Researcher: A binder here has to cover nonpolar side chains spread over helices and strands, while accommodating the charges and backbone groups around them. The target is a PD-(D/E)XK nuclease domain-containing protein from Parasutterella excrementihominis, and the binder is a helical minibinder of 79 residues.

The target sequence is: MITPPQVKDEASLRAYVQVYFSGAGLEPKVEQHNAHGRSDLEVSVGERHWVFEFKVSYDGKKEEETLSEGISQMKVRHYEEQGDFKELKRVVLVYSIPSRQFVKWKLLTF

The starting binder is: SVVEFIRWLKRNVDMPIILAVIFLINVHHMPTRADARRFTRDFARIQGWSERRLAEAAERAARGDYRPVYDYMERELNR

The two are predicted to dock like this:
């Protein structure tokens, strides 16, 4: 085993990313959107705000569908908060449990 | 593919510190050191690192040592 512990779900992946961003000196925040039951990871760097939606594929199949789900969830997120940033970047990343790496990705532009 | 992902990151995630963090998440969880070595080499090559710097980073990644990328991240934090 080269990298214990393993990513086992979206929450653990988000937590690892949060640790790595903090280790780099950034200030990541997990924003809970209780009305939709979803959490995303947000971080500001300069005048740019990044929002990450992490999805996990458990079987190594239907990864495009998993990406599409993440894109849809990101599109319905609170648009009012976009007006507080000079530039908002929305990224959907799909991590594959079987292959242990990111396999699908999309930058959403509005 | 790994190369396709790294190129996408560089083109679309144009903040080097964020790109490096996503790199680190990926390699820390890869199934083998050989995969991590290859990913690190491709990352460094796409960033335009010298062949000497690239080779050292890849050899360190083969041993689970990602300090060259952490140093890159620290340098980029100075904006």
């Amino acid at each position: 085993m080269i990298t214990p512990p393993q990513v086992k779900d979206e929450a653990s992946l988000r937590a690892y990313v949060q640790v790595y961003f903090s280790g780099a000196g950034l200030e990541p925040k997990v924003e809970q959107h209780n009305a939709h039951g979803r959490s995303d990871l947000e971080v500001s760097v300069g005048e740019r705000h990044w929002v990450f939606e992490f999805k996990v594929s458990y079987d190594g199949k239907k990864e495009e569908e998993t990406l599409s789900e993440g894109i849809s969830q990101m599109k319905v997120r609170h648009y009012e908060e976009q007006g507080d940033f000079k530039e908002l970047k929305r990224v959907v990343l799909v991590y594959s449990i079987p292959s242990r790496q990111f396999v699908k990705w999309k930058l959403l532009t509005f | 593919s790994v190369v396709e992902f790294i190129r996408w990151l560089k083109r679309n995630v144009d903040m080097p510190i964020i790109l490096a963090v996503i790199f680190l998440i990926n390699v820390h969880h890869m199934p083998t050191r050989a995969d991590a070595r290859r990913f690190t080499r491709d990352f460094a090559r796409i960033q335009g690192w010298s062949e000497r710097r690239l080779a050292e980073a890849a050899e360190r990644a083969a041993r689970g040592d990602y300090r060259p990328v952490y140093d890159y991240m620290e340098r980029e934090l100075n904006r």

Modeller: Every structure and every change in binding discussed here comes from computation, with nothing measured at the bench. Each candidate makes a swap in the template, meaning the best binder so far, and is compared with it.

Researcher: Take I to F at position 17, in the binder's second helix. The isoleucine rests against target A24 and L26. What happens?

Modeller: The swap is predicted to impair binding. No reliable arrangement of the complex emerges, so the new contacts are unknown. A rigid aromatic ring may fit this spot poorly.

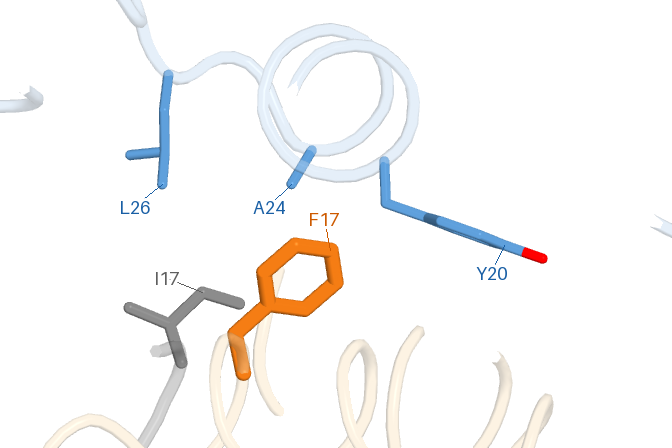
I to F at binder position 17, with the old side chain gray, the new one orange, and target Y20, A24 and L26 blue. Only one of the repeated predictions is pictured each time, with dashes for its possible hydrogen bonds; the discussion ignores those that don't recur across predictions.

Researcher: What about E to R at position 4, where the first helix meets target W105?

Modeller: That is predicted to be harmful, and the binder's placement becomes uncertain. Reversing the charge might upset the local electrostatics, though no dependable structure shows how.

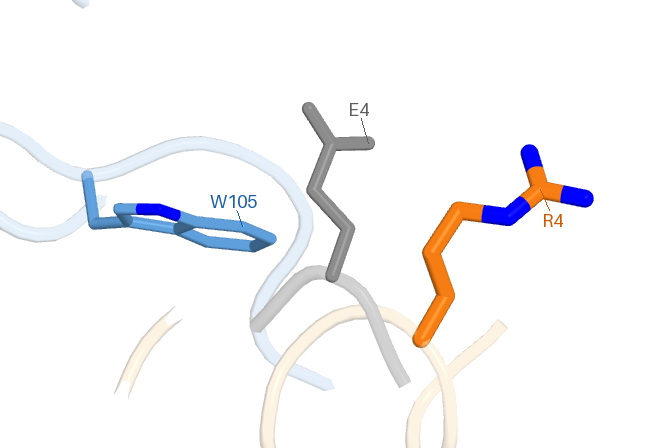
E to R at binder position 4, beside target W105.

Researcher: And T to F at position 32? This loop threonine has no consistent contact with the target.

Modeller: It is predicted to destabilize the complex, so the starting binder remains the template. With no contact to lose and no trustworthy placement afterward, the cause is unclear.

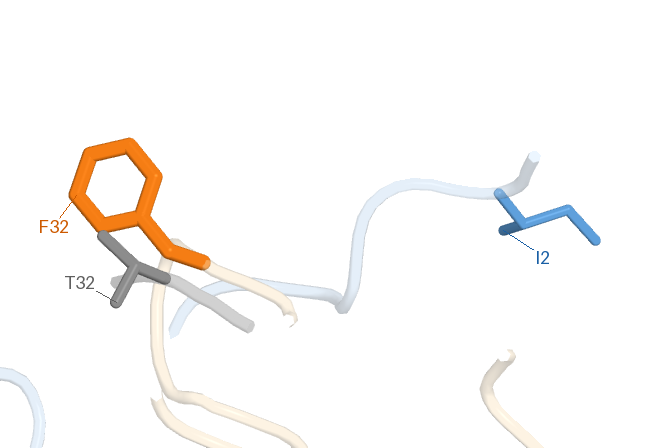
T to F at binder position 32, shown with target I2.

Researcher: How does I to R at position 17 fare, replacing the isoleucine that lies on target A24 and L26?

Modeller: It is predicted to improve binding, and this candidate becomes the template. R17 keeps the contact with target L26, though not A24 in this model. Unlike phenylalanine, arginine is flexible, so it may lay its carbon chain on the leucine and turn its charge toward water.

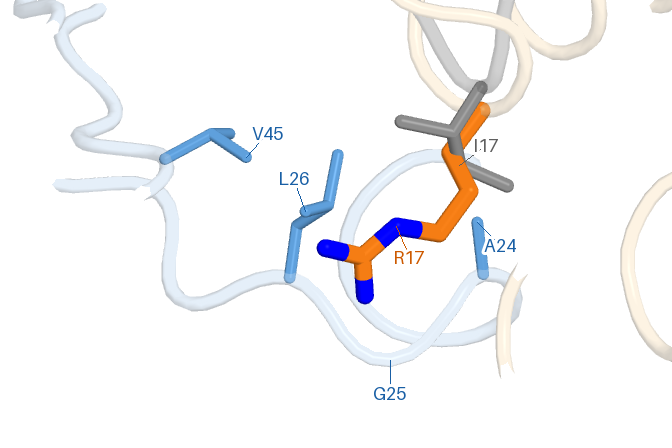
I to R at binder position 17, with target A24, G25, L26 and V45.

Researcher: In the first helix, binder F5 sits against target L93, F102 and W105. What does F to H at position 5 do?

Modeller: Binding is predicted to be severely impaired, with no credible docked arrangement. Histidine is smaller and more polar, and is probably a poor substitute within that hydrophobic cluster.

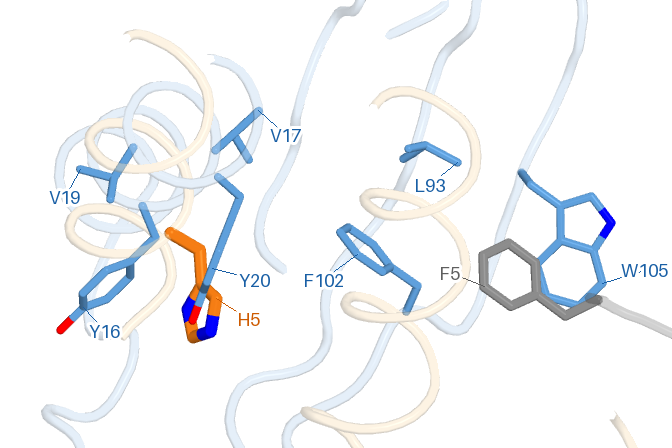
F to H at binder position 5, with the variant laid onto the earlier design's pose, among target residues including L93, F102 and W105.

Researcher: Binder D14, in a loop, forms a salt bridge with target R48. What follows from D to S at position 14?

Modeller: The swap is predicted to be very harmful, and the binder cannot be placed with confidence. Serine is polar but neutral, so losing the charge pair is the likely cause.

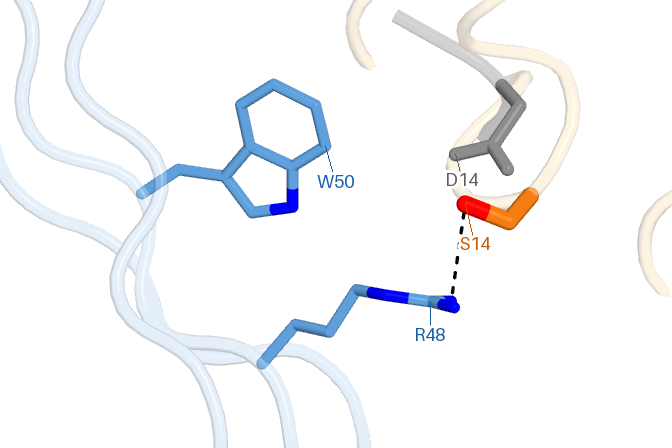
D to S at binder position 14, near target R48 and W50.

Researcher: And D to W at position 14, replacing that same partner of target R48 with a large ring?

Modeller: This is predicted to destabilize the complex greatly, again leaving its geometry unresolved. Tryptophan can stack against arginine, but both a small and a large neutral residue fare badly here, which suggests that the negative charge matters.

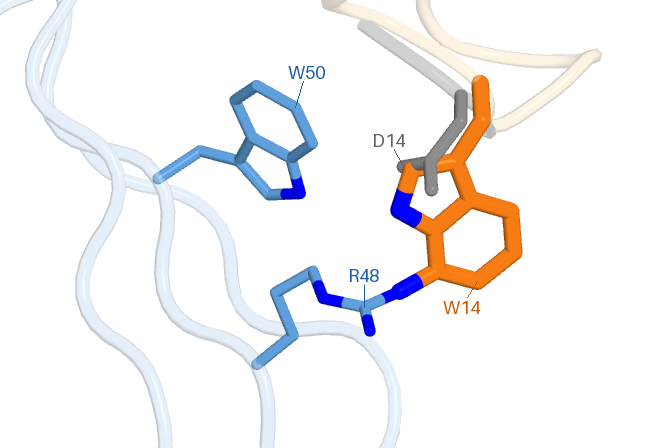
D to W at binder position 14, near target R48 and W50.

Researcher: What of E to I at position 4? In the current template, the glutamate only grazes target W105.

Modeller: It is predicted to be harmless, without a gain, so E4 stays. Isoleucine grazes the same tryptophan. The acid seems dispensable, and the earlier trouble with arginine may come from adding a positive charge.

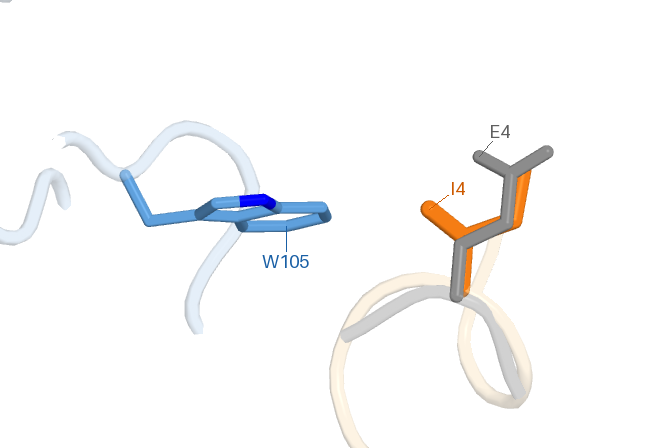
E to I at binder position 4, beside target W105.

Researcher: Near the start of the first helix, binder V2 lightly brushes target Q101. How about V to G at position 2?

Modeller: That is predicted to be helpful, and G2 joins the template. Glycine makes no lasting contact with the target, so the contacts do not explain the gain.

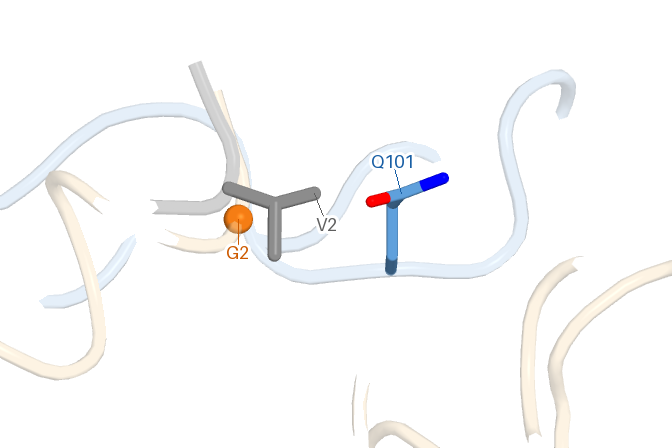
V to G at binder position 2, with target Q101.

Researcher: Consider M to Q at position 30, a loop residue in marginal contact with target R100 and Q101.

Modeller: The swap is predicted to impair binding, so M30 is kept. Glutamine does form a hydrogen bond to the backbone of target R100. That bond may not repay the cost of taking a polar amide out of water.

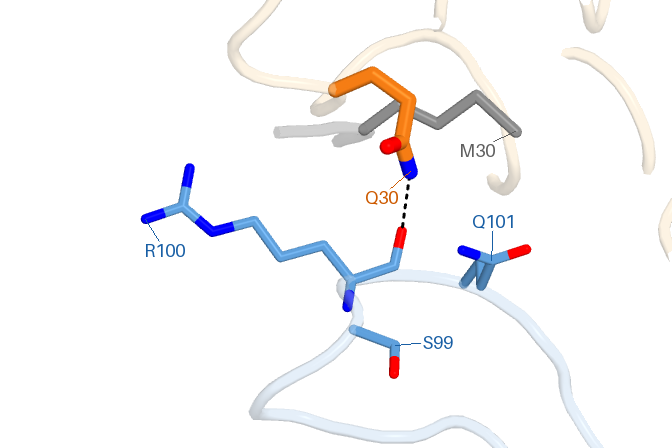
M to Q at binder position 30, alongside target S99, R100 and Q101.

Researcher: In the second helix, binder H28 lies against target M1, P4 and Y20. What comes of H to L at position 28?

Modeller: It is predicted to stabilize the complex substantially, and L28 is carried forward. Leucine contacts target P4 and Y20 but no longer M1, and probably suits those rings better than a polar histidine does.

Other contacts shift too. Binder E4, W8 and M15 gain contact with target W105, L93 and R48, respectively. Binder I22 loses target F102, while binder N26 loses both its contact with target Q101 and its hydrogen bond to the F102 backbone. The benefit may therefore not be purely local.

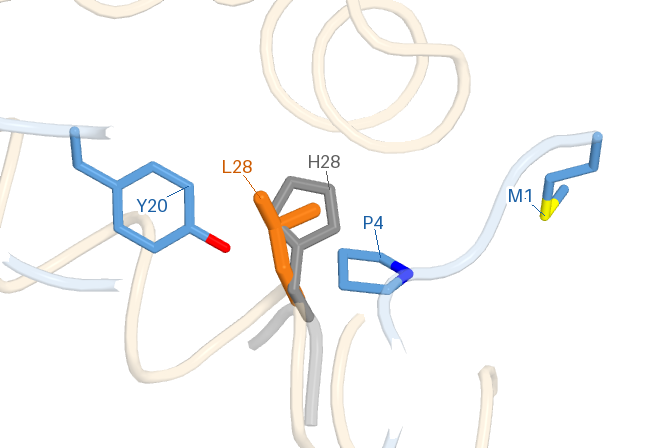
H to L at binder position 28, with target M1, P4 and Y20.

Researcher: In that same helix, binder I22 now just skims target F52. What does I to L at position 22 do?

Modeller: This is predicted to improve binding, and the template takes L22. Leucine settles against target F102, perhaps because branching farther from the backbone fits that ring better. Binder I25 gains target Y95. Binder N26 recovers target Q101 and the hydrogen bond to the F102 backbone, although it stops packing against F102, and binder W8 loses target K106.

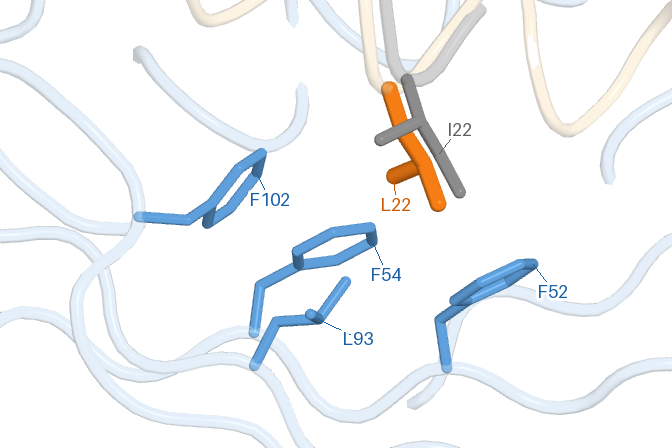
I to L at binder position 22, among target F52, F54, L93 and F102.

Researcher: How about G to K at position 64? This loop glycine makes only faint contact with target M1 and I2.

Modeller: It is predicted to be harmful, so G64 remains. Lysine scarcely reaches target T3. Binder W8 regains target K106, but binder L24, I25 and M30 lose target Y20, Y95 and Q101, respectively. Glycine may allow a loop shape or close approach that helps seat the binder.

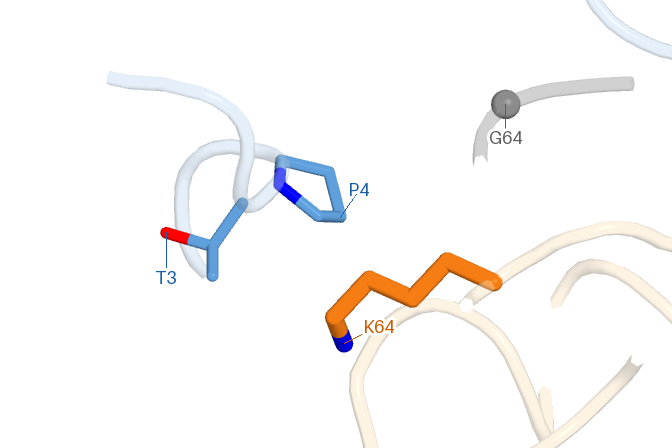
G to K at binder position 64, with the old binder laid onto the new pose, near target T3 and P4.

Researcher: Binder Y66, in the fifth helix, leans on target Y20. What about Y to F at position 66?

Modeller: Binding is predicted to be essentially unchanged, and the template keeps Y66. Phenylalanine holds the same contact, although binder I25 loses target Y95. The hydroxyl appears to contribute little.

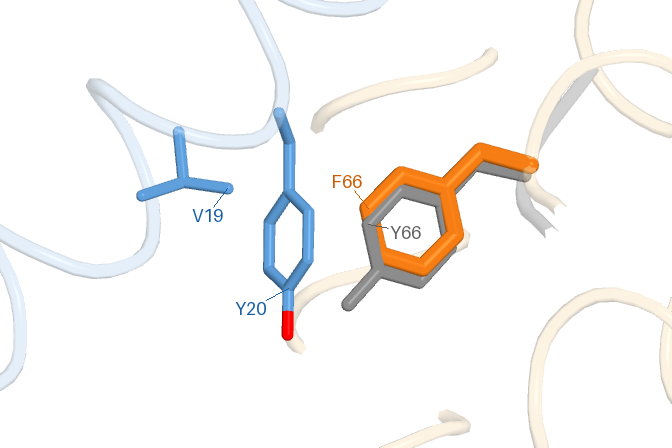
Y to F at binder position 66, beside target V19 and Y20.

Researcher: What happens with M to D at position 15? The loop methionine touches target V45, R48 and W50.

Modeller: The swap is predicted to be harmless, but is not adopted. Aspartate retains only target V45, and binder W8 loses target L93. Either the methionine's extra contacts add little, or a negative charge near target R48 makes up for them.

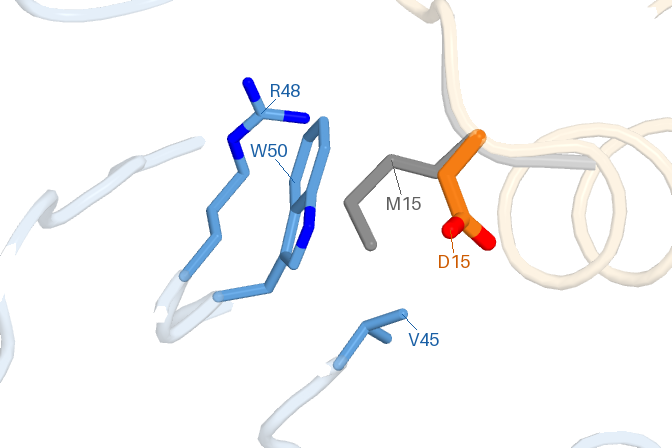
M to D at binder position 15, with target V45, R48 and W50.

Researcher: In the second helix, binder N26 touches target Q101 and hydrogen bonds to the backbone of target F102. How does N to Y at position 26 fare?

Modeller: It is predicted to impair binding sharply, and no dependable complex emerges. Tyrosine probably cannot reproduce the short amide's hydrogen bond, and its bulk may crowd the target strand.

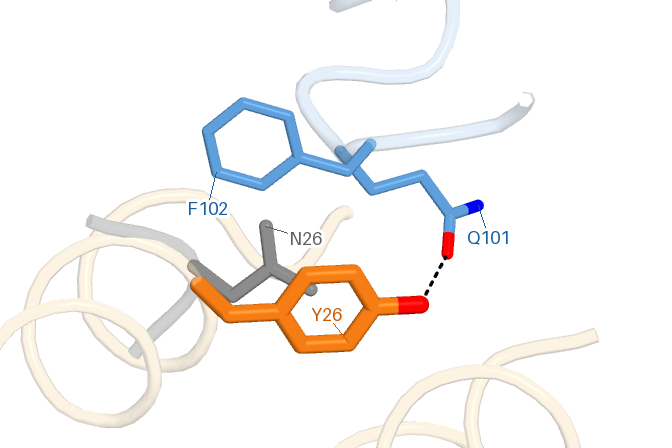
N to Y at binder position 26, beside target Q101 and F102.

Researcher: And M to E at position 15, again replacing the methionine against target V45, R48 and W50?

Modeller: The effect on binding is predicted to be neutral, so M15 stays. As with aspartate, only the contact with target V45 persists, and binder W8 loses target L93. The position seems to tolerate an acid of either length.

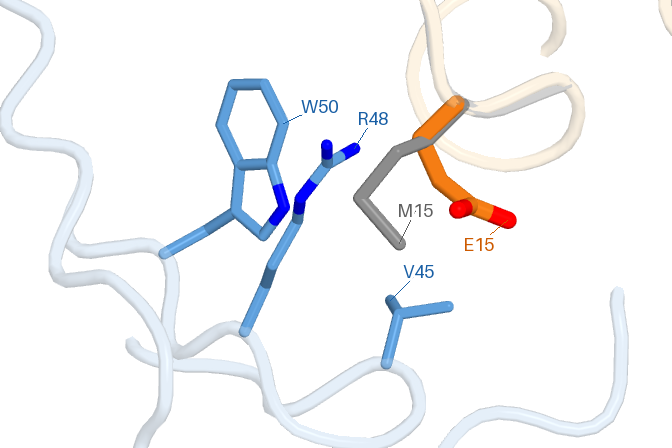
M to E at binder position 15, with target V45, R48 and W50.

Researcher: Binder I18, in the second helix, nestles against target W50 and F52. What does I to V at position 18 do?

Modeller: It is predicted to leave the complex about as stable, and the template is unchanged. Valine keeps both contacts and adds target F21, while binder W8 loses target L93. A slightly smaller branched side chain apparently fills the space adequately.

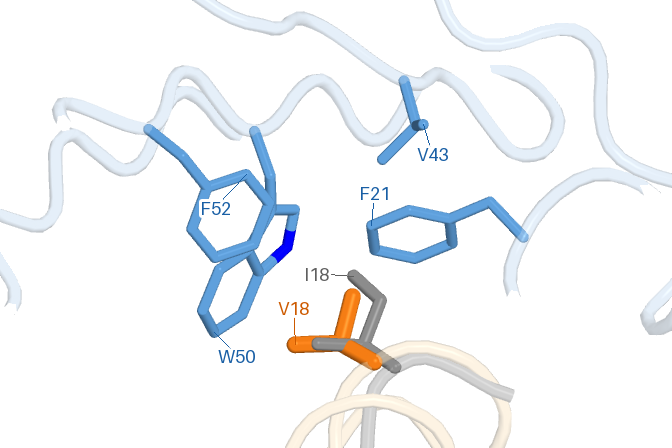
I to V at binder position 18, among target F21, V43, W50 and F52.

Researcher: Which candidate ranks best overall?

Modeller: The one combining V to G at position 2, I to R at position 17, I to L at position 22 and H to L at position 28. It is predicted to bind far better than the starting binder, with a confidently modelled interface.

Its sequence is: SGVEFIRWLKRNVDMPRILAVLFLINVLHMPTRADARRFTRDFARIQGWSERRLAEAAERAARGDYRPVYDYMERELNR

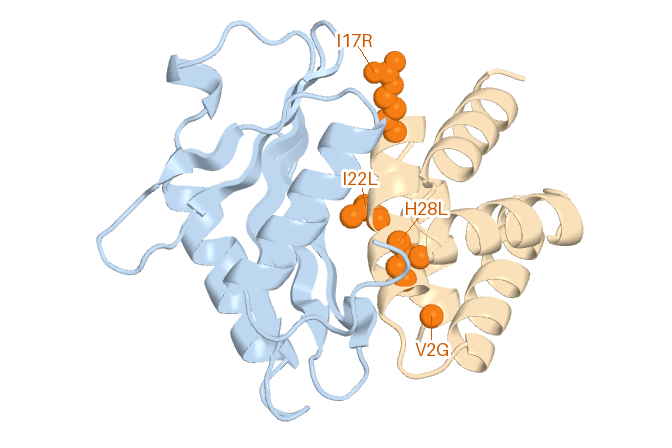
The whole final complex, with the target pale blue, the binder pale orange, and side chains that differ from the start as orange spheres.

Researcher: What does this target want from a binder?

Modeller: The predictions favor a broad hydrophobic face with well-placed polar anchors. Binder F5 and W8 supply aromatic rings around target L93 and W105. Binder I18, V21, L22, I25 and L28 supply aliphatic side chains for target Y20, F21, W50, F52 and F102. Leucine is preferred to isoleucine at position 22, and strongly to histidine at 28, while W8, V21 and I25 are supported by modelled contacts alone. The anchors are an acid at binder position 14, facing target R48, and a compact amide at 26, facing the backbone of target F102.

Elsewhere on the binder, the predictions favor flexible arginine at 17, glycine at 2 and 64, and methionine at 30. They tolerate isoleucine at 4, an acid at 15, valine at 18 and phenylalanine at 66. They argue against arginine at 4, phenylalanine at 17 or 32, glutamine at 30 and lysine at 64, and most strongly against a polar ring at 5, losing the acid at 14, or a bulky ring at 26.